Biochemist: The site on this ArpU family phage transcriptional regulator from Lentilactobacillus mixes greasy side chains with charged ones. How does a minibinder cover the former without stranding the latter away from water?

Target: MINRTCTIQKAKKYLNEYHDWKIQSIVSSSQKASHECQVRIEALDRMSQVDESTALLADLLKDRYLNRWTLVKTCTDLAEKYDIGFISERTGYRYQNMALLIFAQTIPEQLVCVQ

Starting binder: VLSPRYSRRLLDELAERLARELEAIVRRYGTISIALSRRLVRRAYRRFREELVGPDASPEERADFDAFYRAVRPIARGRVIALMMSNLEERLNA

Backbone model:
């Protein structure tokens, strides 16, 4: 059984590291830093290929963690991109948690916490 | 913005019809592919246009229908995405 809270926290931490790896890849031309960026991007791309709802969730994580947009800006963009009218902040947070759980399961790194 | 020709009742009716078609696929298979969803939305556009736009439609009348369908589409698609998200959430809680 998956520990949801622990898994979400690990996925957030892992995705939040993208910014530092991105800076390091630019400043030092580090192969490891480029690889760490690409692993995260490729996992999100795999999510995008599953179906339309999972693609929306992958785009949410890209906006929130890779582009570091606010939830409000993210939900506004996603509602327009996916032609679904409106995504409230409450719905946006719910989708974010779902997306983090799915992302944790697509990554080779062990992000899933078992109870 | 709705043209007076396209009532709120008609908007809700067409959104319901499109949503039900897409939801039937989601209920049967658990999801719908991006490609199939786009194809069905486009096919519904053509079908609804044939039903509502006469053979002598002016450019303005066609533009009014296109604006109307842009209001129909997100209602139906929002319901379908919400259904898919509900299904996914159930799987994640299992």
């Amino acid at each position: 059984m998956i520990n949801r809270t622990c898994t979400i926290q690990k996925a957030k931490k892992y995705l939040n590291e993208y910014h530092d790896w991105k800076i390091q890849s630019i400043v030092s031309s580090s192969q490891k830093a480029s690889h760490e960026c690409q692993v995260r991007i490729e996992a999100l791309d795999r999510m995008s290929q599953v179906d339309e709802s999972t693609a929306l969730l992958a785009d949410l994580l890209k906006d929130r963690y890779l582009n570091r947009w606010t939830l409000v800006k993210t939900c506004t963009d996603l509602a327009e991109k996916y032609d679904i009218g409106f995504i409230s902040e409450r719905t946006g947070y719910r989708y974010q948690n779902m997306a983090l759980l799915i992302f944790a399961q697509t990554i080779p790194e062990q992000l899933v916490c078992v109870q | 913005v709705l043209s007076p020709r396209y009532s709120r009742r008609l908007l809700d009716e067409l959104a319901e019809r499109l949503a039900r078609e897409l939801e039937a696929i989601v209920r049967r298979y658990g999801t719908i592919s991006i490609a199939l969803s786009r194809r069905l939305v486009r096919r519904a556009y053509r079908r609804f246009r044939e039903e509502l736009v006469g053979p002598d439609a002016s450019p303005e009348e066609r533009a009014d229908f296109d604006a109307f369908y842009r209001a129909v589409r997100p209602i139906a698609r929002g319901r379908v995405i919400a259904l898919m998200m509900s299904n996914l959430e159930e799987r994640l809680n299992a």

Structural biologist: It starts by laying its third helix across the site, with salt bridges flanking a hydrophobic middle. The structures and every rise or fall in binding are computed, with no measurement to confirm them.

Biochemist: Each mutant faces the incumbent, the best binder so far. What do the swaps M85A and L88F do?

Structural biologist: Computed binding goes down sharply. In helix 3, M85 originally touches target S53, L56, L57, Y95 and M98, while L88 meets target M98 and I102. Alanine probably leaves a hollow and phenylalanine may crowd, but the mutant cannot be placed reliably.

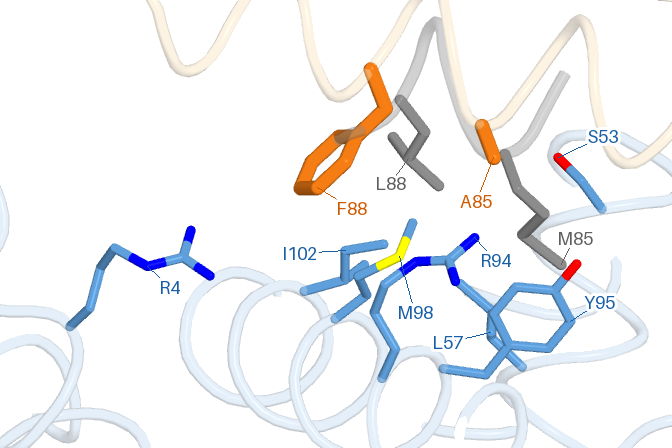
M85A and L88F overlaid on the earlier pose near target L57, Y95, M98 and I102, with old side chains gray, new ones orange and target residues blue. In every panel, a dashed line is a polar contact in that particular model; the text counts only contacts that most of the models share.

Biochemist: And R73E with E89S?

Structural biologist: A large predicted loss. Both helix 3 positions give up salt bridges: E73 now puts negative charge beside target D83, and S89 keeps target M98 but loses R94. Either could be responsible.

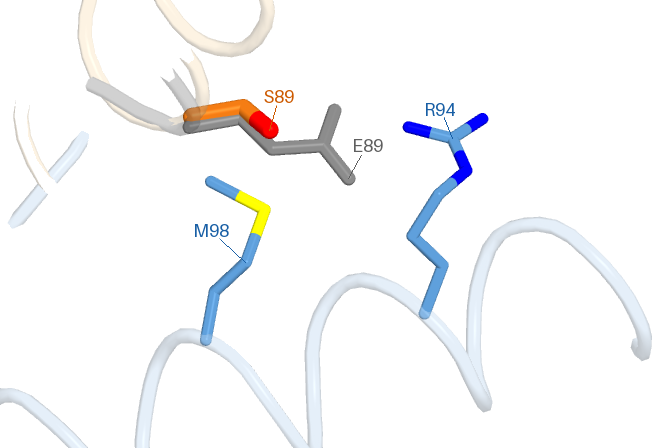
E89S beside target R94 and M98.

Biochemist: What about I34V and N93D?

Structural biologist: Computed binding holds level, so the incumbent stays. In helix 2, valine rests against target E52 as isoleucine does. Near the binder's C-terminus, D93 turns a hydrogen bond with target R4 into a salt bridge, without evident benefit.

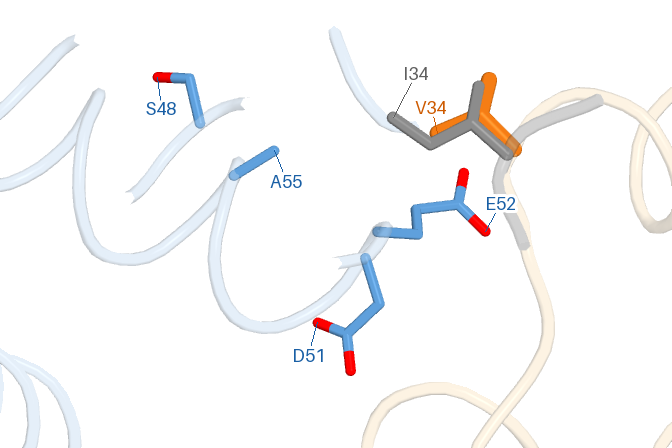
I34V near target D51, E52 and A55.

Biochemist: How do G78K and M84Q fare?

Structural biologist: They bring a predicted gain, and both carry forward. In helix 3, K78 lies against target I84, which glycine only grazes. Binder M84 simply leans on target D51, E52 and S53, whereas Q84 hydrogen-bonds to E52 and the S53 backbone. An amide plausibly suits this polar spot, though the credit cannot be divided. Binder I32 also gains a backbone hydrogen bond with target E52.

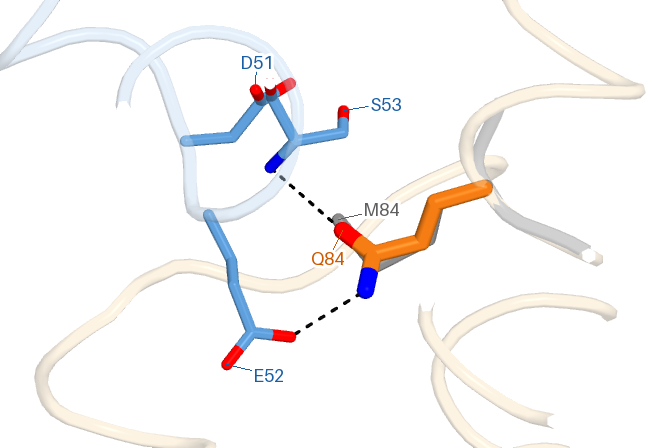
M84Q with target D51, E52 and S53.

Biochemist: What comes of I32V plus E89D?

Structural biologist: Computed binding goes down. In the binder's loop, V32 loses that backbone bond, and binder S37 and Q84 also stop bonding to target E52. D89 bridges to target R4 as well as R94, which apparently cannot compensate.

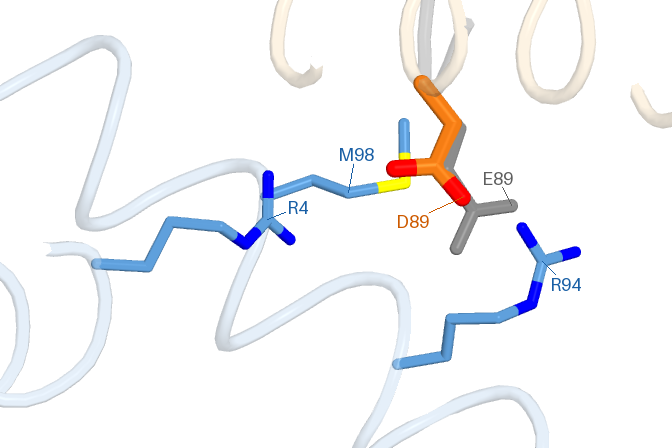
E89D among target R4, R94 and M98.

Biochemist: And I34V together with I81M?

Structural biologist: Computed binding goes up, making this the incumbent. In helix 3, M81 keeps isoleucine's contacts with target E52, L56 and I84 and adds S53, while V34 lets go of target A55. Since I34V appeared in a neutral pair earlier, the longer, flexible methionine is the likelier contributor.

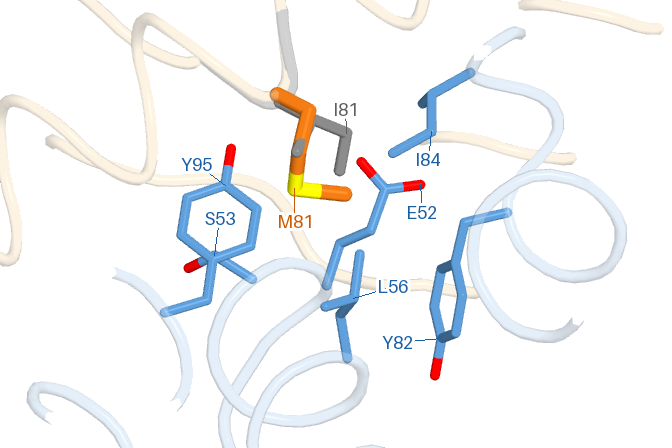
I81M amid target E52, S53, L56 and I84.

Biochemist: What happens with S37F and K78E?

Structural biologist: The predicted loss is large. Phenylalanine cannot replace the hydrogen bond from S37, in helix 2, to target E52. E78 only brushes target I84, where lysine rests against it, and may also be unwelcome near an acidic stretch.

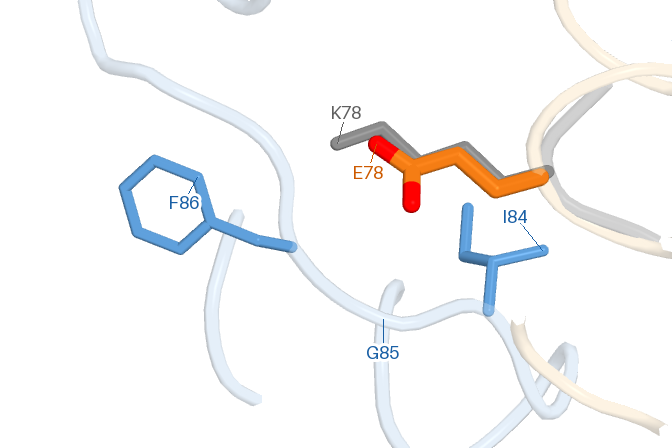
K78E by target I84, G85 and F86.

Biochemist: How about S37G and Q84I?

Structural biologist: Computed binding falls steeply. Both positions lose their hydrogen bonds to target E52. The isoleucine still touches target S53 but cannot bond to its backbone, suggesting that contact alone is insufficient here.

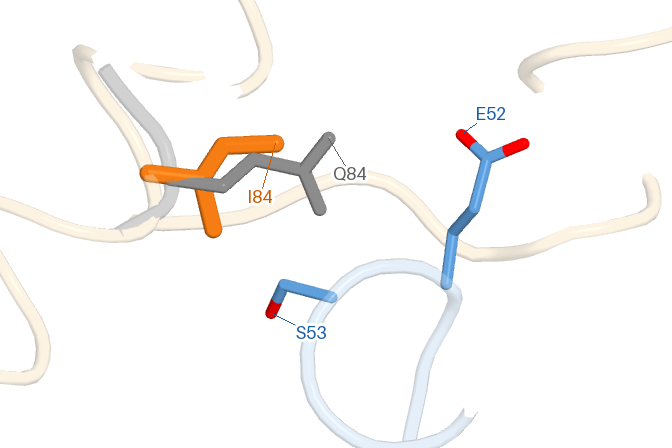
Q84I beside target E52 and S53.

Biochemist: And Y6F with Q84L?

Structural biologist: A predicted loss. Binder position 6, in a loop, has no lasting target contact with either ring. Leucine stays against target S53 but forfeits both of glutamine's hydrogen bonds, the more likely cause.

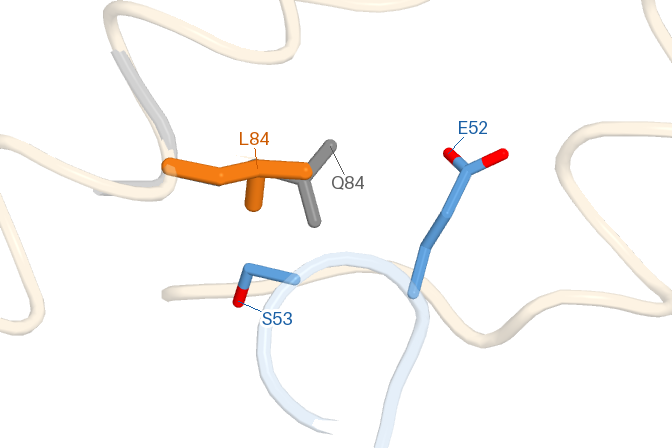
Q84L beside target E52 and S53.

Biochemist: What do S33N and M85L give?

Structural biologist: Computed binding drops. Binder loop position 33 skims target D51 and E52 either way. L85 retains most of methionine's partners but misses target L56, so a branched, shorter chain may fit this patch less well.

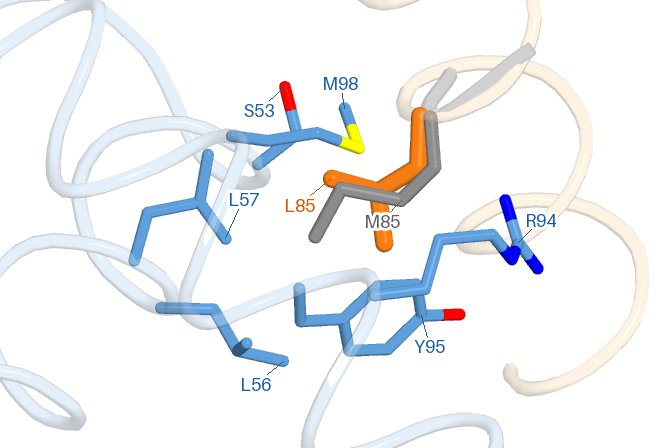
M85L facing target S53, L56, L57, Y95 and M98.

Biochemist: What about V34N and L88Y?

Structural biologist: That mutant shows a large predicted loss. N34 still meets target E52, and Y88 still meets target M98 and I102, so their own contacts explain little. But binder Q84 loses its bond to target S53, M85 loses target L56, and L92 loses target I102. The bulky ring perhaps nudges the helix away.

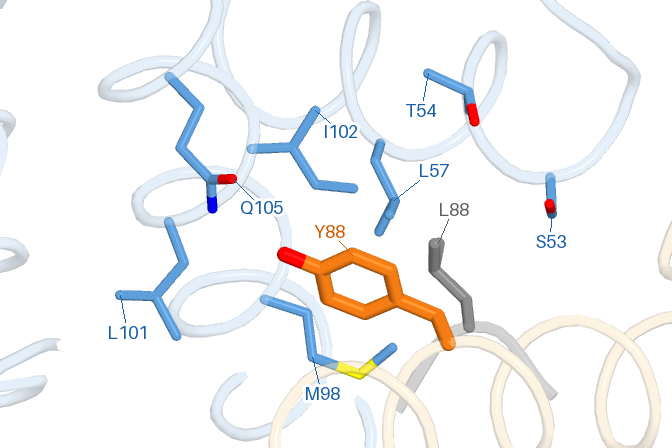
L88Y near target L57, M98 and I102.

Biochemist: And Q84R plus L92M?

Structural biologist: Computed binding goes far down. R84 trades hydrogen bonds with target E52 and S53 for a salt bridge to D51. Late in helix 3, M92 adds target L101 to leucine's M98 and I102, while binder L88 loses target I102. The new contacts seem a poor substitute for the old.

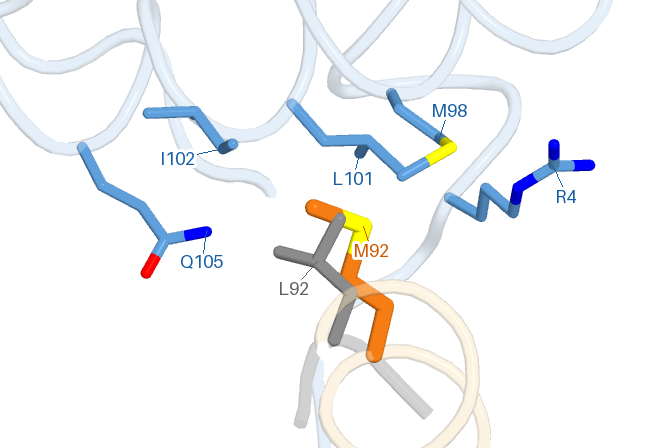
L92M with target M98, L101 and I102.

Biochemist: How does S33R with M81F turn out?

Structural biologist: As a predicted loss. R33, like serine, only grazes the target. F81 adds target Y82 to methionine's contacts, yet binder R77 loses its bridge to target D83, and Q84 its bond to target S53. Fitting the rigid ring may disturb those neighbours.

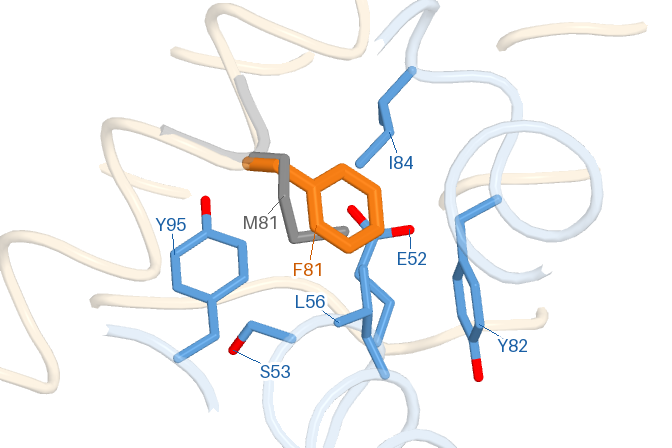
M81F amid target E52, L56, Y82 and I84.

Biochemist: What of V34I and N93G?

Structural biologist: Computed binding is essentially unchanged, and neither swap is kept. I34 regains target A55, while G93 gives up the hydrogen bond to target R4. Both contacts look minor, unless they cancel.

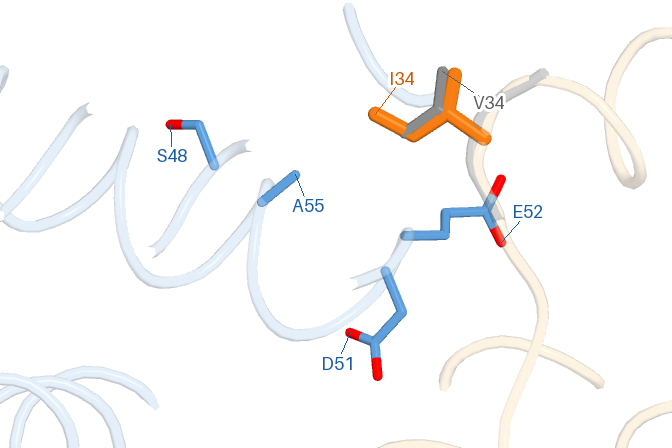
V34I near target E52 and A55.

Biochemist: And L88V with N93W?

Structural biologist: No clear predicted change, so the incumbent stands. The smaller V88 keeps target M98 but loses I102. W93 exchanges its hydrogen bond for contact with target R4, M98 and L101, possibly making up the difference.

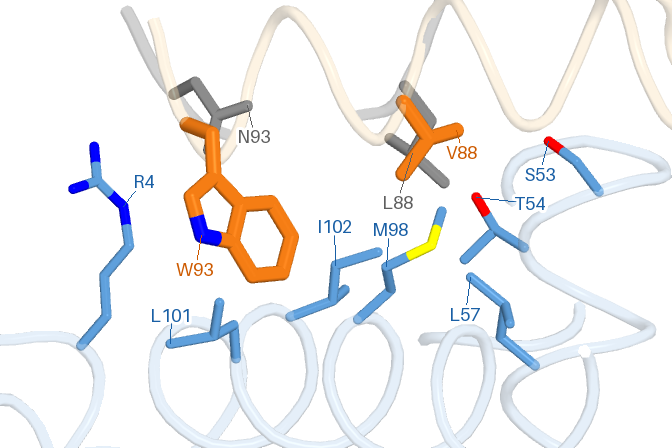
L88V and N93W by target R4, M98, L101 and I102.

Biochemist: What follows from R77Y and N93A?

Structural biologist: Computed binding goes down. In helix 3, R77 bridges target E52 and D83, whereas uncharged tyrosine merely rests on D83. A93 loses the bond to target R4, but that was tolerated in the glycine mutant, so suspicion falls on removing the arginine.

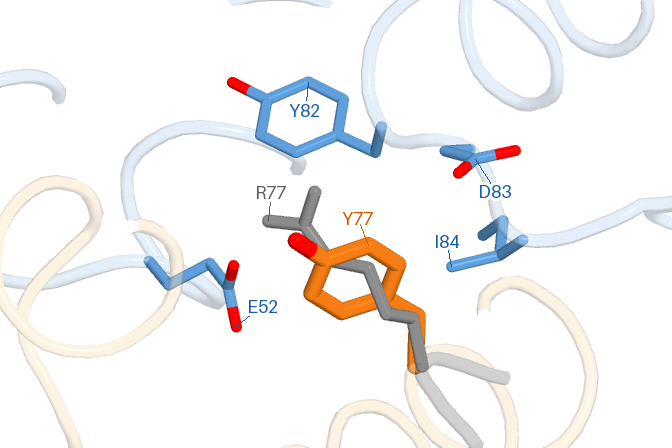
R77Y among target E52, Y82, D83 and I84.

Biochemist: How do I32K and L88A fare?

Structural biologist: They give a heavy predicted loss. K32 comes away from target E52, losing the backbone bond. Binder S37 and Q84 lose their bonds to that glutamate too, as T31 does with target D51. Alanine, probably too short, scarcely reaches target M98 and misses I102.

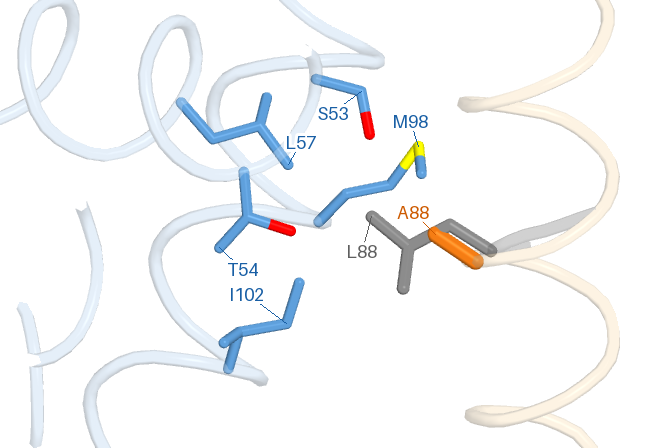
L88A opposite target L57, M98 and I102.

Biochemist: And S33K with S37R?

Structural biologist: Computed binding plunges. K33 loses serine's faint contact with target D51 and E52. R37 forms a salt bridge to E52 in place of a hydrogen bond, but binder I32 and Q84 lose their hydrogen bonds to the target. Arginine may be too big for this arrangement, despite its complementary charge.

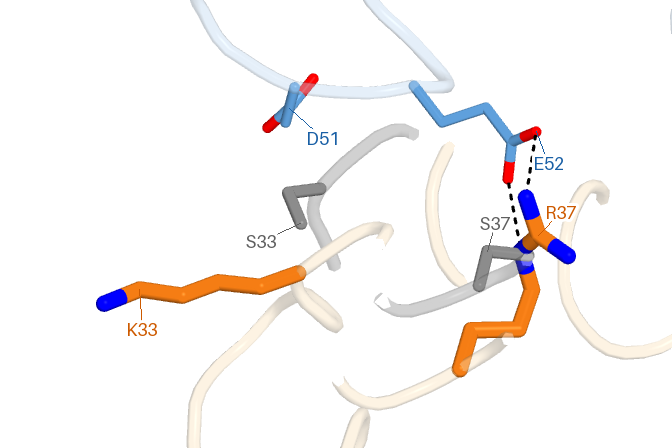
S37R and S33K near target D51 and E52.

Biochemist: Which design comes out best?

Structural biologist: The one carrying I34V, G78K, I81M and M84Q, with a confidently modelled interface and a large predicted gain over the start.

Final binder: VLSPRYSRRLLDELAERLARELEAIVRRYGTISVALSRRLVRRAYRRFREELVGPDASPEERADFDAFYRAVRPIARKRVMALQMSNLEERLNA

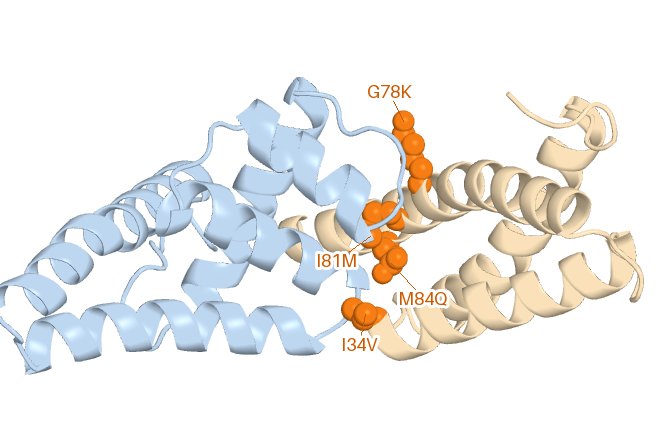
The final complex, with the target pale blue, the binder pale orange and side chains differing from the start as orange spheres.

Biochemist: So what does this target want?

Structural biologist: Because the swaps come in pairs, individual preferences are inferences. The predictions favor surrounding target E52 with hydrogen bonds from the binder's I32 backbone, small S37 and Q84, whose amide also reaches the target's S53 backbone. They favor matched charges alongside: binder R73 at target D83, R77 between target E52 and D83, and E89 at target R94.

For the hydrophobic middle, they favor flexible methionines at binder 81 and 85, leucines at 88 and 92 against target M98 and I102, and K78 along target I84. Binder position 34 accepts valine or isoleucine, and 93 is permissive. They disfavor aromatic rings at binder 37, 81 and 88, alanine in the hydrophobic middle, acids at 73 and 78, and any new salt bridge that costs the hydrogen bonds around target E52.